# Effects of sequence changes on a 64-residue minibinder against *Sediminitomix flava* sugar-phosphatase

The target is the sugar-phosphatase from *Sediminitomix flava*; the sequence shown may be one domain of it.

Target sequence: MDGLLIDSEPHWRTALVNVFRGLGIEMTRDMAKQTMGLRTADVVAYWYNIYKWEGPSVEEVCDRILEEVDRLVWAEGKIMPGVNELVKWVKANNLKLGLASSSPMSLIKSFVKKIGIENELEALRSGSEEAYGKPHPVVYIETAKELGLKPEECLAFEDSFTGLLAAKAARMKAVAVPEEADRKDPRFCIADVQLASLLDFNDEVFEKIIS

Starting design: MYRIVASDGVLSFLEDKEFKTFEEAKEYAKKNYPNYFVVLIFNPDKGGSSVRPYSYVEWEEERE

A model of the two together, with the target as the first chain:
């Protein structure tokens, strides 16, 4: 969802930086990127274990981040290139469409409305409701189950390495669509295909994946 | 050649060593990544999709 379907990743980084500045913590963009693809509670817990700030709880800090990101994305969020084309391709091929996100369900529902795909999704899973977040595969396993499919029958799309690892650990085939800055990260070699954009996904790419 | 990716739940590492067989990679992963959250064994020469992942679920079962 974030960074794949909607241009929300810069707003997540801004929210992290702003909220942590309020705690007296100078967070860099590189520090914020380390936890990309993780659920918010795991991100805040990770930094809490390092900084051990006083005052607001991990939960309160999570709530502040979620409120800030929702505000920023509603004001400035844009649908990523190729989203509408991919949804049309999925429908034309009689495939099921699901969403497995690290975000809380309330944010997922807000963003899928803004994207305009709410009615296209047959499964919707929040990693925040699972026992473990990405890179644990459970959110993808449960999404496949909700679609009535085995994970091996699914193709995942991911922009983050953490999410890509979760999909591959679930035994899915996976397309990586990393940010430009991450395209040379050698860890993306675990993907079945790496694309620069969802616009580059087509029948030829699909046939290579399933062959 | 088979390769290993391991994650502690936040940070992820691509192992520098390569292995001729899945079983060699698996034995190395058990010895060197016993407490990692997710361990994936894959073969990039097979397009990633042909690799059997040594996933979190399989890893936990074998550790008992």
């Amino acid at each position: 969802m974030d960074g794949l379907l909607i241009d929300s990743e810069p707003h997540w980084r801004t929210a992290l930086v702003n909220v942590f500045r309020g705690l007296g913590i100078e967070m860099t963009r590189d520090m914020a990127k380390q936890t990309m693809g993780l659920r918010t509670a795991d991100v805040v817990a990770y930094w809490y274990n390092i900084y051990k700030w006083e005052g607001p709880s991990v939960e309160e800090v999570c709530d502040r981040i979620l409120e800030e990101v929702d505000r920023l994305v509603w004001a400035e969020g844009k649908i990523m290139p190729g989203v509408n084309e991919l949804v049309k391709w999925v429908k034309a091929n009689n495939l099921k469409l699901g969403l497995a996100s690290s975000s809380p369900m309330s944010l997922i529902k807000s963003f899928v409305k803004k994207i305009g795909i709410e009615n296209e999704l047959e499964a919707l899973r929040s990693g925040s409701e699972e026992a473990y977040g990405k890179p644990h595969p459970v959110v993808y396993i449960e999404t496949a189950k909700e679609l009535g499919l085995k994970p091996e029958e699914c193709l995942a799309f991911e922009d983050s390495f953490t999410g890509l690892l979760a999909a591959k650990a679930a035994r899915m085939k996976a397309v990586a669509v990393p940010e430009e800055a991450d395209r040379k990260d050698p860890r993306f070699c675990i993907a079945d295909v790496q694309l620069a954009s969802l616009l580059d996904f087509n029948d030829e790419v699909f046939e290579k994946i399933i062959s | 050649m088979y390769r290993i990716v391991a994650s502690d739940g936040v940070l992820s590492f691509l192992e520098d060593k390569e292995f001729k067989t899945f079983e060699e990679a698996k034995e190395y992963a058990k010895k060197n990544y016993p407490n990692y959250f997710v361990v994936l064994i894959f073969n990039p020469d097979k397009g990633g999709s042909s690799v059997r992942p040594y996933s979190y679920v399989e890893w936990e079962e074998e550790r008992e």

All structures and binding effects described here were computed by a structure prediction model; none was measured in the laboratory.

## 1. V10Y + F42D + E58I

In the starting design, loop residue Val10 packed against the target's Leu38 and Tyr46, and Phe42, on strand 3, covered the target's Cys189 and Ile190. Glu58 made no steady contact. The triple mutant was a far poorer predicted binder, and the starting design remained the working design. The model gave no pose reliable enough to show new contacts. An acidic Asp42 facing nonpolar Ile190 is a plausible problem, but the three changes cannot be separated.

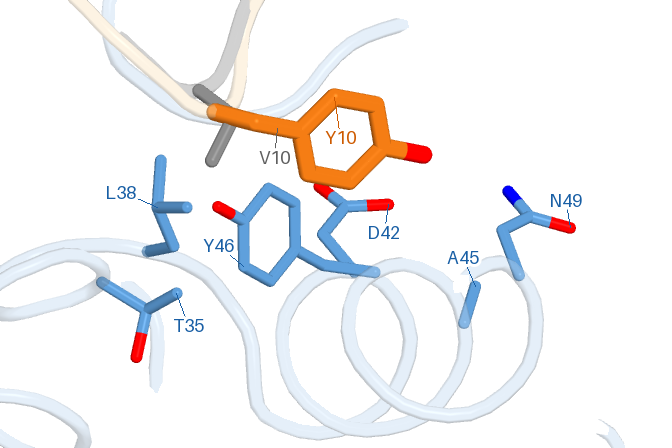
Close-up of V10Y with target residues Leu38, Asp42 and Tyr46 among those drawn; the old side chain is gray, the new one orange and the target blue. The close-ups each come from a single predicted structure, whose polar contacts are dashed; a bond that most other predictions lack is treated as absent in the text.

## 2. S7T + V38I + S55D

Ser7, on strand 1, made only slight contact with the target's Pro135 and Leu165, whereas Val38, on strand 3, packed firmly on both. Ser55 lay in a loop away from the target. Together the changes were predicted to be deleterious, and the starting design was kept. Thr7 now packed on Pro135 and Leu165, but Ile38 had moved to the target's Ala169, and Phe37 and Leu40 lost contacts with Pro135 and Lys168 respectively. The larger Ile38 may have fitted less well beside its neighbors.

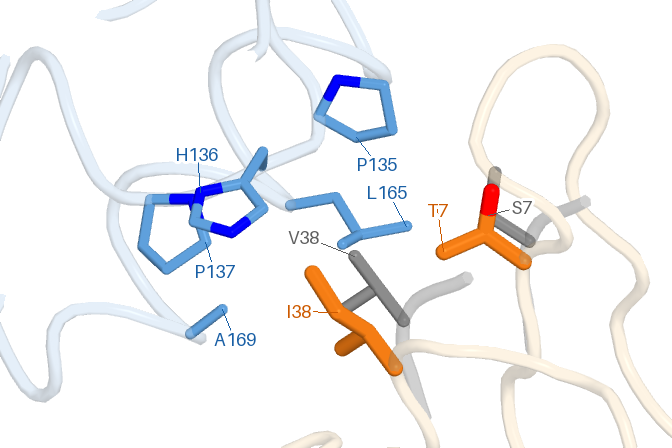
Close-up of V38I and S7T with target residues Pro135, Leu165 and Ala169 among those drawn.

## 3. S12A + G47S

Ser12, on strand 2, packed on the target's Phe161, and its backbone hydrogen-bonded to Arg187. Gly47, on strand 4, lightly touched the target's Ala191 and Asp192. This mutant was predicted to be neutral, so the starting design stayed in place. Ala12 kept both contacts of Ser12, while Ser47 touched only Asp192, and the backbone of neighboring Gly48 gained a hydrogen bond to Asp192. The serine hydroxyl at position 12 had no recorded role, which probably explains why its loss was tolerated.

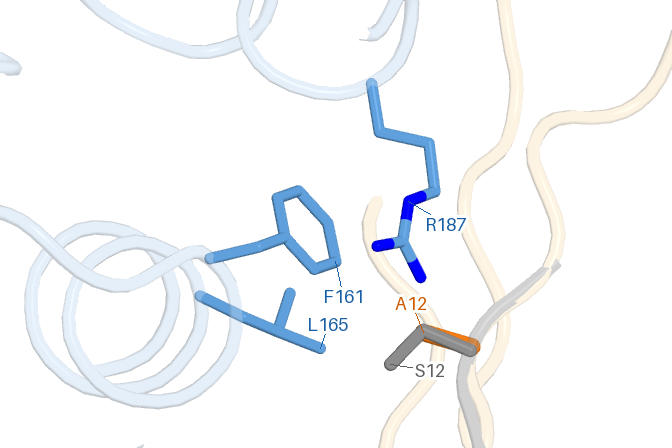
Close-up of S12A with target residues Phe161, Leu165 and Arg187.

## 4. L11I + L40Q

Leu11, in the loop beside Val10, grazed the target's Gln34 and Tyr46. Leu40, on strand 3, packed on the target's Leu165, Lys168 and Ile190. The double mutant was predicted to bind worse and was not carried forward. Ile11 packed on Tyr46, but Gln40 kept only Leu165, adding a side-chain hydrogen bond to that residue's backbone. Val5 and Leu14 also lost contacts. A polar amide is probably a poor substitute for leucine on this largely nonpolar patch.

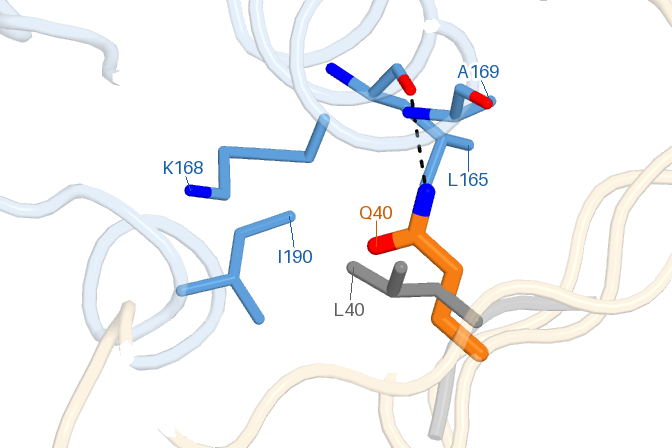
Close-up of L40Q with target residues Leu165, Lys168, Ala169 and Ile190.

## 5. S7V + V10S + L40F

The three residues replaced were Ser7, barely in contact with the target's Pro135 and Leu165; Val10, packed on Leu38 and Tyr46; and Leu40, packed on Leu165, Lys168 and Ile190. The mutant scored far below the working design, which was still the starting one. The binder shifted on the target. Val7 packed on Pro135 and Leu165, and Phe40 exchanged Ile190 for Ala169. Ser10 left Leu38 and Tyr46, its side chain hydrogen-bonding to the backbone of Gly133 instead. The loss of nonpolar packing at position 10 may have contributed, although the shift obscures each change's share.

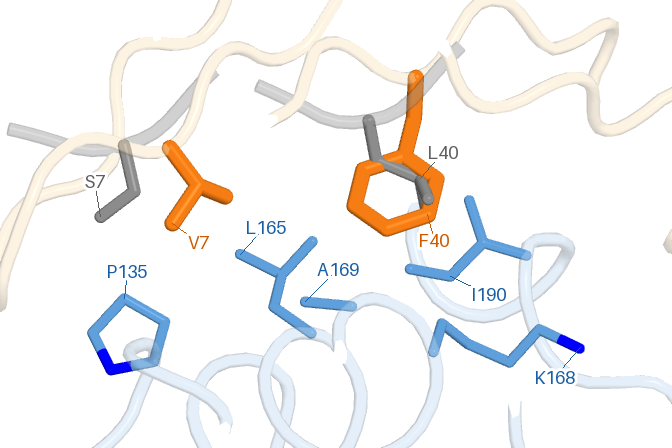
Close-up of L40F and S7V with target residues Pro135, Leu165, Lys168, Ala169 and Ile190.

## 6. S49V + Y56F

Ser49, on strand 4, hydrogen-bonded to the target's Asp192 through both its side chain and its backbone. Tyr56, in a loop, had no steady contact. No meaningful difference in binding was predicted, and the starting design was retained. Val49 gave up both hydrogen bonds and packed on the target's Lys168; Phe56 remained out of contact. The new packing may have offset the lost polar contacts.

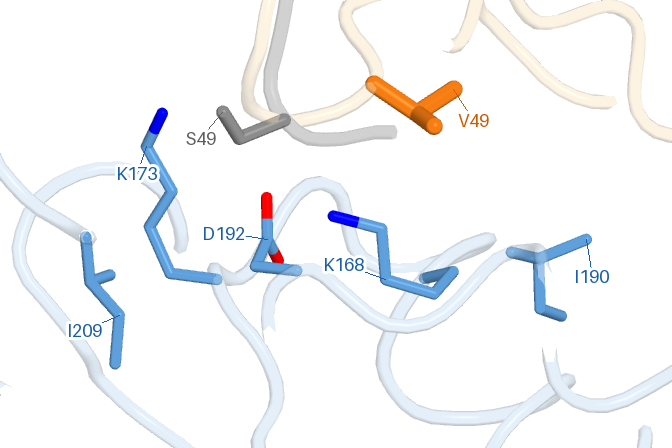
Close-up of S49V with target residues Lys168, Ile190 and Asp192 among those drawn.

## 7. G9W + S12R + G47Y

Gly9 brushed the target's Leu38, Lys134 and Pro135; Ser12 packed on Phe161 and held Arg187 through its backbone; Gly47 lightly touched Ala191 and Asp192. All three were exchanged for much larger residues. The result was predicted to be strongly deleterious, leaving the starting design in use. Arg12 gained side-chain hydrogen bonds to Thr162 and to the backbone of Gln34, and Tyr47 packed on Asp192. Even so, the binder shifted, Trp9 made only slight contact, and Val10 lost Leu38. Crowding by the added bulk is a likely cause.

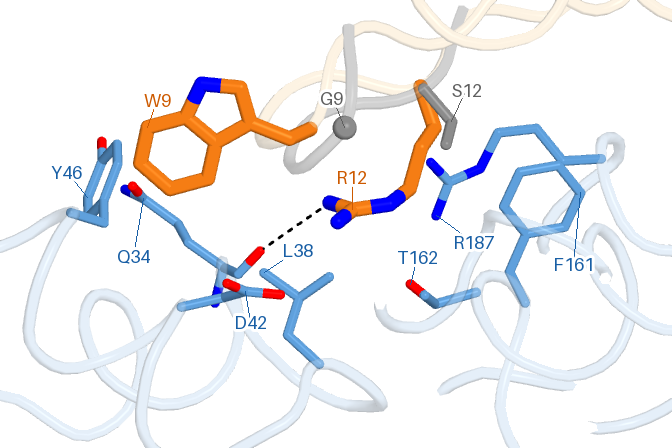
Close-up of S12R and G9W with target residues Gln34, Leu38, Phe161, Thr162 and Arg187 among those drawn.

## 8. V10I + L11H + E60Y

Val10 packed on the target's Leu38 and Tyr46, Leu11 made slight contact with Gln34 and Tyr46, and Glu60, in a loop, touched nothing steadily. The triple mutant was a better predicted binder and became the working design. Ile10 kept both of Val10's contacts. His11 packed on Tyr46 and hydrogen-bonded to Gln34, while Tyr60 still had no steady contact. The new polar contact from His11 may have helped, but its share was not isolated.

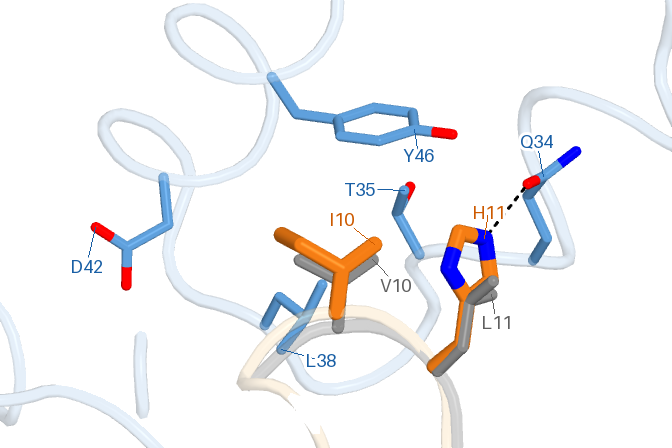
Close-up of V10I and L11H with target residues Gln34, Leu38, Asp42 and Tyr46 among those drawn.

## 9. F37M + G48V

Phe37, on strand 3, packed on the target's Tyr132, Pro135 and His136. Gly48, on strand 4, had backbone hydrogen bonds to Lys168 and Ala191. The pair was predicted to be beneficial, and both changes were carried forward. Met37 kept Pro135 and His136 but not Tyr132, and Val48 replaced the backbone hydrogen bonds with packing on Lys168. Valine supplies a nonpolar side chain where glycine has none, a possible source of the gain.

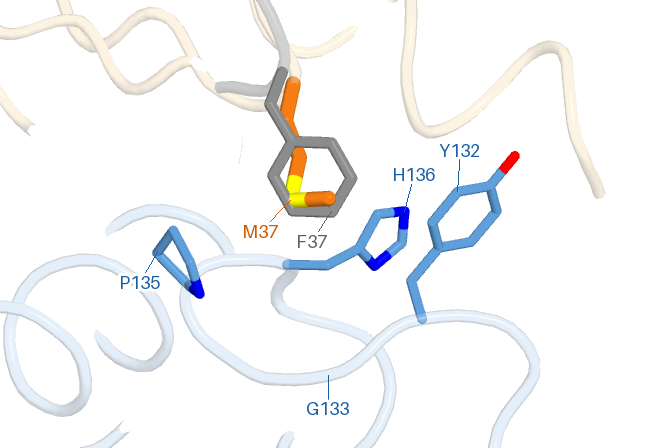
Close-up of F37M with target residues Tyr132, Gly133, Pro135 and His136.

## 10. L40K + F42L + E61Q

In the working design, Leu40 packed on the target's Leu165, Lys168 and Ile190, Phe42 covered Cys189 and Ile190, and loop residue Glu61 formed a salt bridge with Arg171. The mutant was predicted to bind far worse, so the working design did not change. Its predicted pose was too uncertain for contacts to be described. Lys40 would place a positive charge near the target's Lys168, and Gln61 cannot form the salt bridge; either could have contributed.

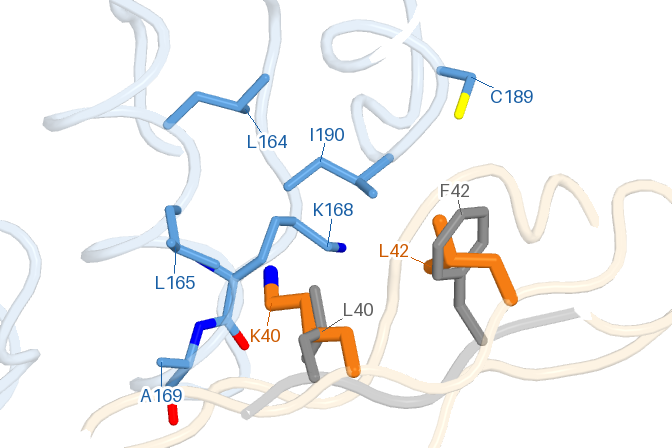
Close-up of L40K and F42L, with the variant laid onto the earlier design's pose, and target residues Leu165, Lys168, Cys189 and Ile190 among those drawn.

## 11. S50A + Y54K + S55G

None of the replaced residues, Ser50 on strand 4 or Tyr54 and Ser55 in the following loop, made steady contact with the target. This mutant scored above the working design and took its place. Lys54 packed on the target's Tyr132, and its backbone hydrogen-bonded to His136; Gly55 touched Tyr132 lightly. Elsewhere, Glu62 formed a salt bridge with Arg171, while Met37 lost Pro135 and Leu40 lost Ile190. The added contacts around Tyr132, His136 and Arg171 probably outweighed those losses.

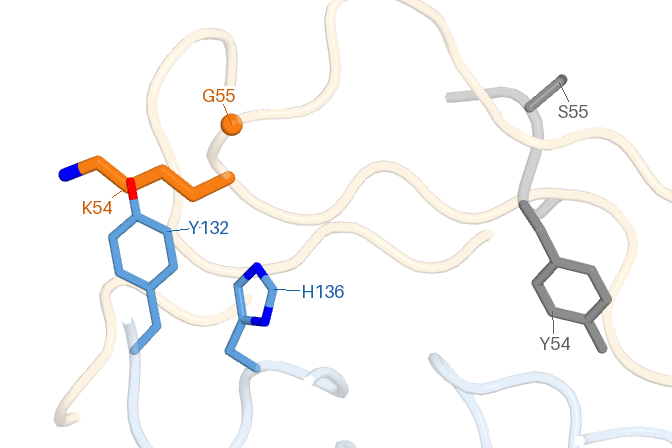
Close-up of Y54K and S55G, with the old binder laid onto the new pose, and target residues Tyr132 and His136.

## 12. V38I + P53L + K54E

Val38 packed on the target's Pro135 and Leu165, and Pro53, at the end of strand 4, on His136 and Pro137. Lys54 packed on Tyr132 and bonded to His136 through its backbone. The combination was predicted to be deleterious, and the working design stood. Ile38 and Glu54 kept the contacts of the residues they replaced, but Leu53 held only Pro137. Tyr60 and Glu62 both lost their contacts with Arg171, which may account for much of the decline.

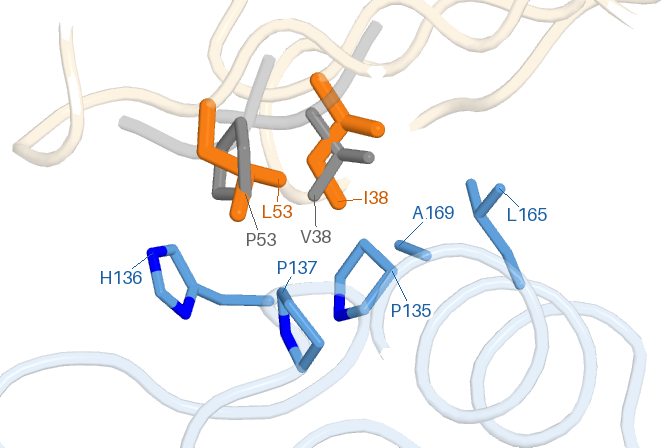
Close-up of V38I and P53L with target residues Pro135, His136, Pro137, Leu165 and Ala169.

## 13. V5Y + F13L + Y56F

Val5, on strand 1, packed on the target's Phe161 and Leu165. Phe13, on strand 2, barely met Arg187, and Tyr56 barely met Ile141. The mutant was a far poorer predicted binder and was set aside. Tyr5 kept Phe161 but exchanged Leu165 for Arg187, and Leu13 had no steady contact. Ser12 lost its backbone hydrogen bond to Arg187, and Leu14 its packing on Pro186. Tyrosine may be too large for the space occupied by Val5.

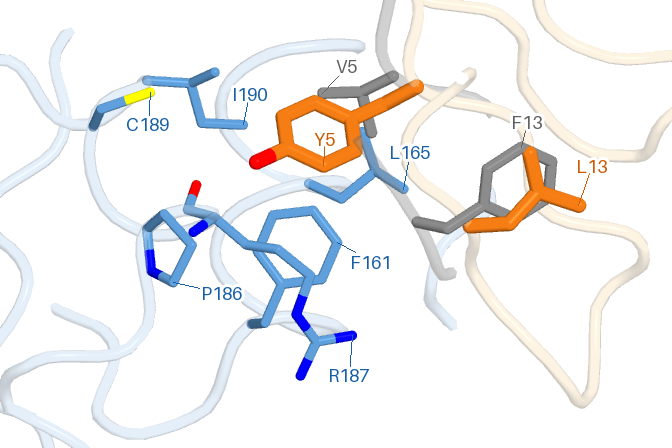
Close-up of V5Y and F13L with target residues Phe161, Leu165, Pro186 and Arg187 among those drawn.

## 14. H11F + V38I + Y60P

His11 packed on and hydrogen-bonded to the target's Tyr46, Val38 packed on Pro135 and Leu165, and Tyr60 packed on and hydrogen-bonded to Arg171. Binding was predicted to be worse with all three replaced, and the working design was kept. Phe11 still packed on Tyr46 but could not hydrogen-bond through its side chain. Ile38 added His136 to its contacts, Pro60 had none, and Glu62 lost its salt bridge. Weaker engagement of Arg171 is again a plausible reason.

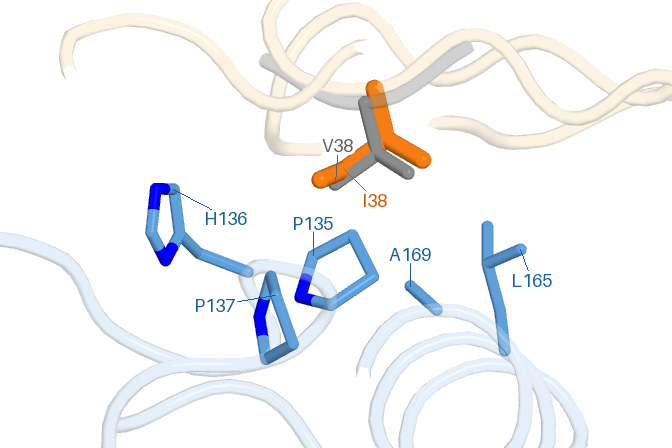
Close-up of V38I with target residues Pro135, His136, Pro137, Leu165 and Ala169.

## 15. I10K + K54F

Ile10 packed on the target's Leu38, Asp42 and Tyr46; Lys54 packed on Tyr132, with a backbone hydrogen bond to His136. The double mutant scored far below the working design, which was unchanged. Phe54 reproduced both contacts of Lys54. Lys10, however, had no steady contact, and His11 lost its packing on Tyr46. Replacing a nonpolar side chain with a charged one probably cost the binder its hold on this patch.

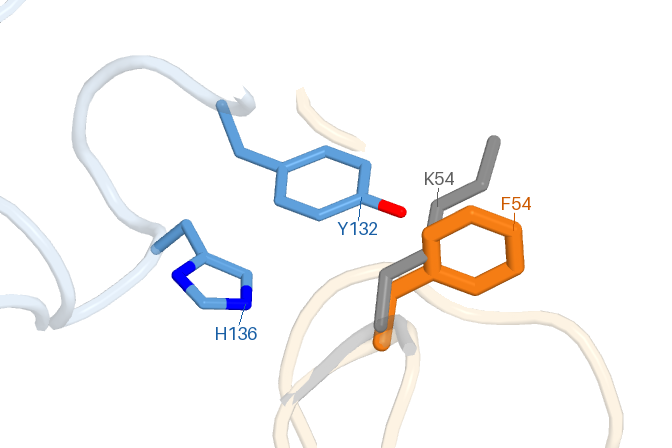
Close-up of K54F with target residues Tyr132 and His136.

## 16. V5I + V51P

Val5 packed on the target's Phe161 and Leu165, and Val51, on strand 4, on Ala169. The two changes were together predicted to be strongly deleterious and were not adopted. Ile5 kept its predecessor's contacts and added Arg187 and Ile190, but Pro51 scarcely met Ala169. Proline has no backbone N–H to offer for hydrogen bonding and often disrupts strands, which may explain the result.

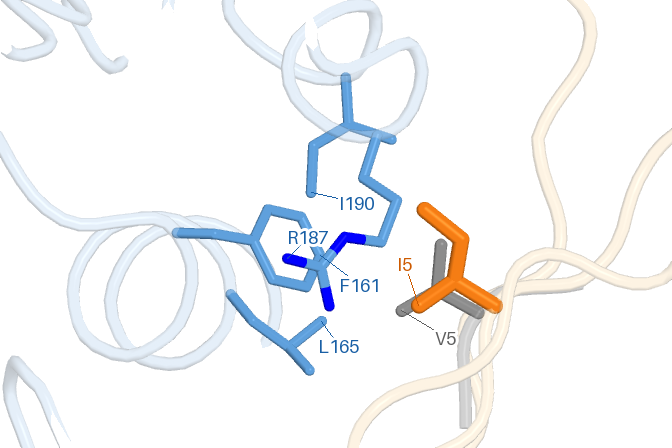
Close-up of V5I with target residues Phe161, Leu165, Arg187 and Ile190.

## 17. V51P + E62I

Val51 packed on the target's Ala169, and Glu62, in the C-terminal loop, formed a salt bridge with Arg171. The mutant was predicted to bind far worse, and the working design was retained. The binder shifted, Pro51 lost contact altogether, and Ile62 packed on His136 and Pro137, where Pro53 had been. Proline in the strand and the missing negative charge are both plausible contributors.

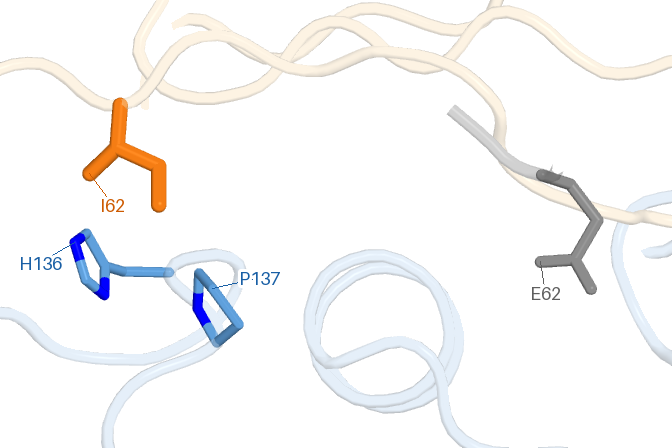
Close-up of E62I, with the old binder laid onto the new pose, and target residues His136 and Pro137.

## 18. V5I + F22Y

Val5 packed on the target's Phe161 and Leu165; Phe22, on helix 1, was away from the interface. The mutant was predicted to be neutral, and the working design was left as it was. Ile5 kept both contacts and added Ile190, which Leu40 also regained, while Tyr60 lost its hydrogen bond to Arg171. Tyr22 made no contact. These small gains and losses may have balanced. The result also suggests that V5I was not the main fault when paired with V51P.

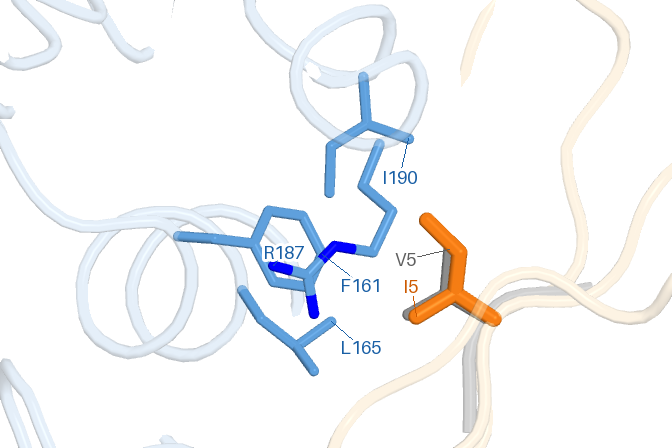
Close-up of V5I with target residues Phe161, Leu165, Arg187 and Ile190.

## Final design and what the target favors

The best design was the one reached with S50A + Y54K + S55G, which also carries V10I + L11H + E60Y and F37M + G48V. It was a far better predicted binder than the starting design.

Final design: MYRIVASDGIHSFLEDKEFKTFEEAKEYAKKNYPNYMVVLIFNPDKGVSAVRPKGYVEWYEERE

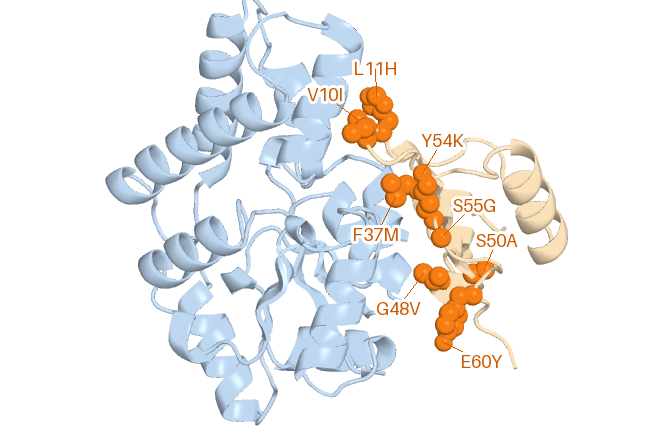
The whole final complex, with the target pale blue, the binder pale orange and the side chains that differ from the start shown as orange spheres.

The predictions favor a nonpolar core on this target. Position 10 suits isoleucine against Leu38, Asp42 and Tyr46; tyrosine, serine and lysine appeared there only in much poorer mutants. Leucine at 40 and phenylalanine at 42 serve the surface around Leu165, Lys168, Cys189 and Ile190, and every mutant that replaced either scored lower. Position 5 accepts valine or isoleucine, while tyrosine came with a large loss. Valine at 38 seems preferable to isoleucine, though isoleucine was always tested in company. Methionine at 37 and valine at 48 arrived together in an improved mutant.

Around this core, the predictions favor polar or charged groups at certain points: histidine at 11 near Gln34 and Tyr46, and tyrosine at 60 and glutamate at 62 toward Arg171. Lysine at 54 belongs to the best design, but its contacts were matched by glutamate and phenylalanine, so its particular value is unproven. Positions 12 and 49 appear tolerant of small uncharged residues. The clearest things to avoid are proline at 51, present in two much poorer mutants, and charge or excess bulk where the binder packs closely.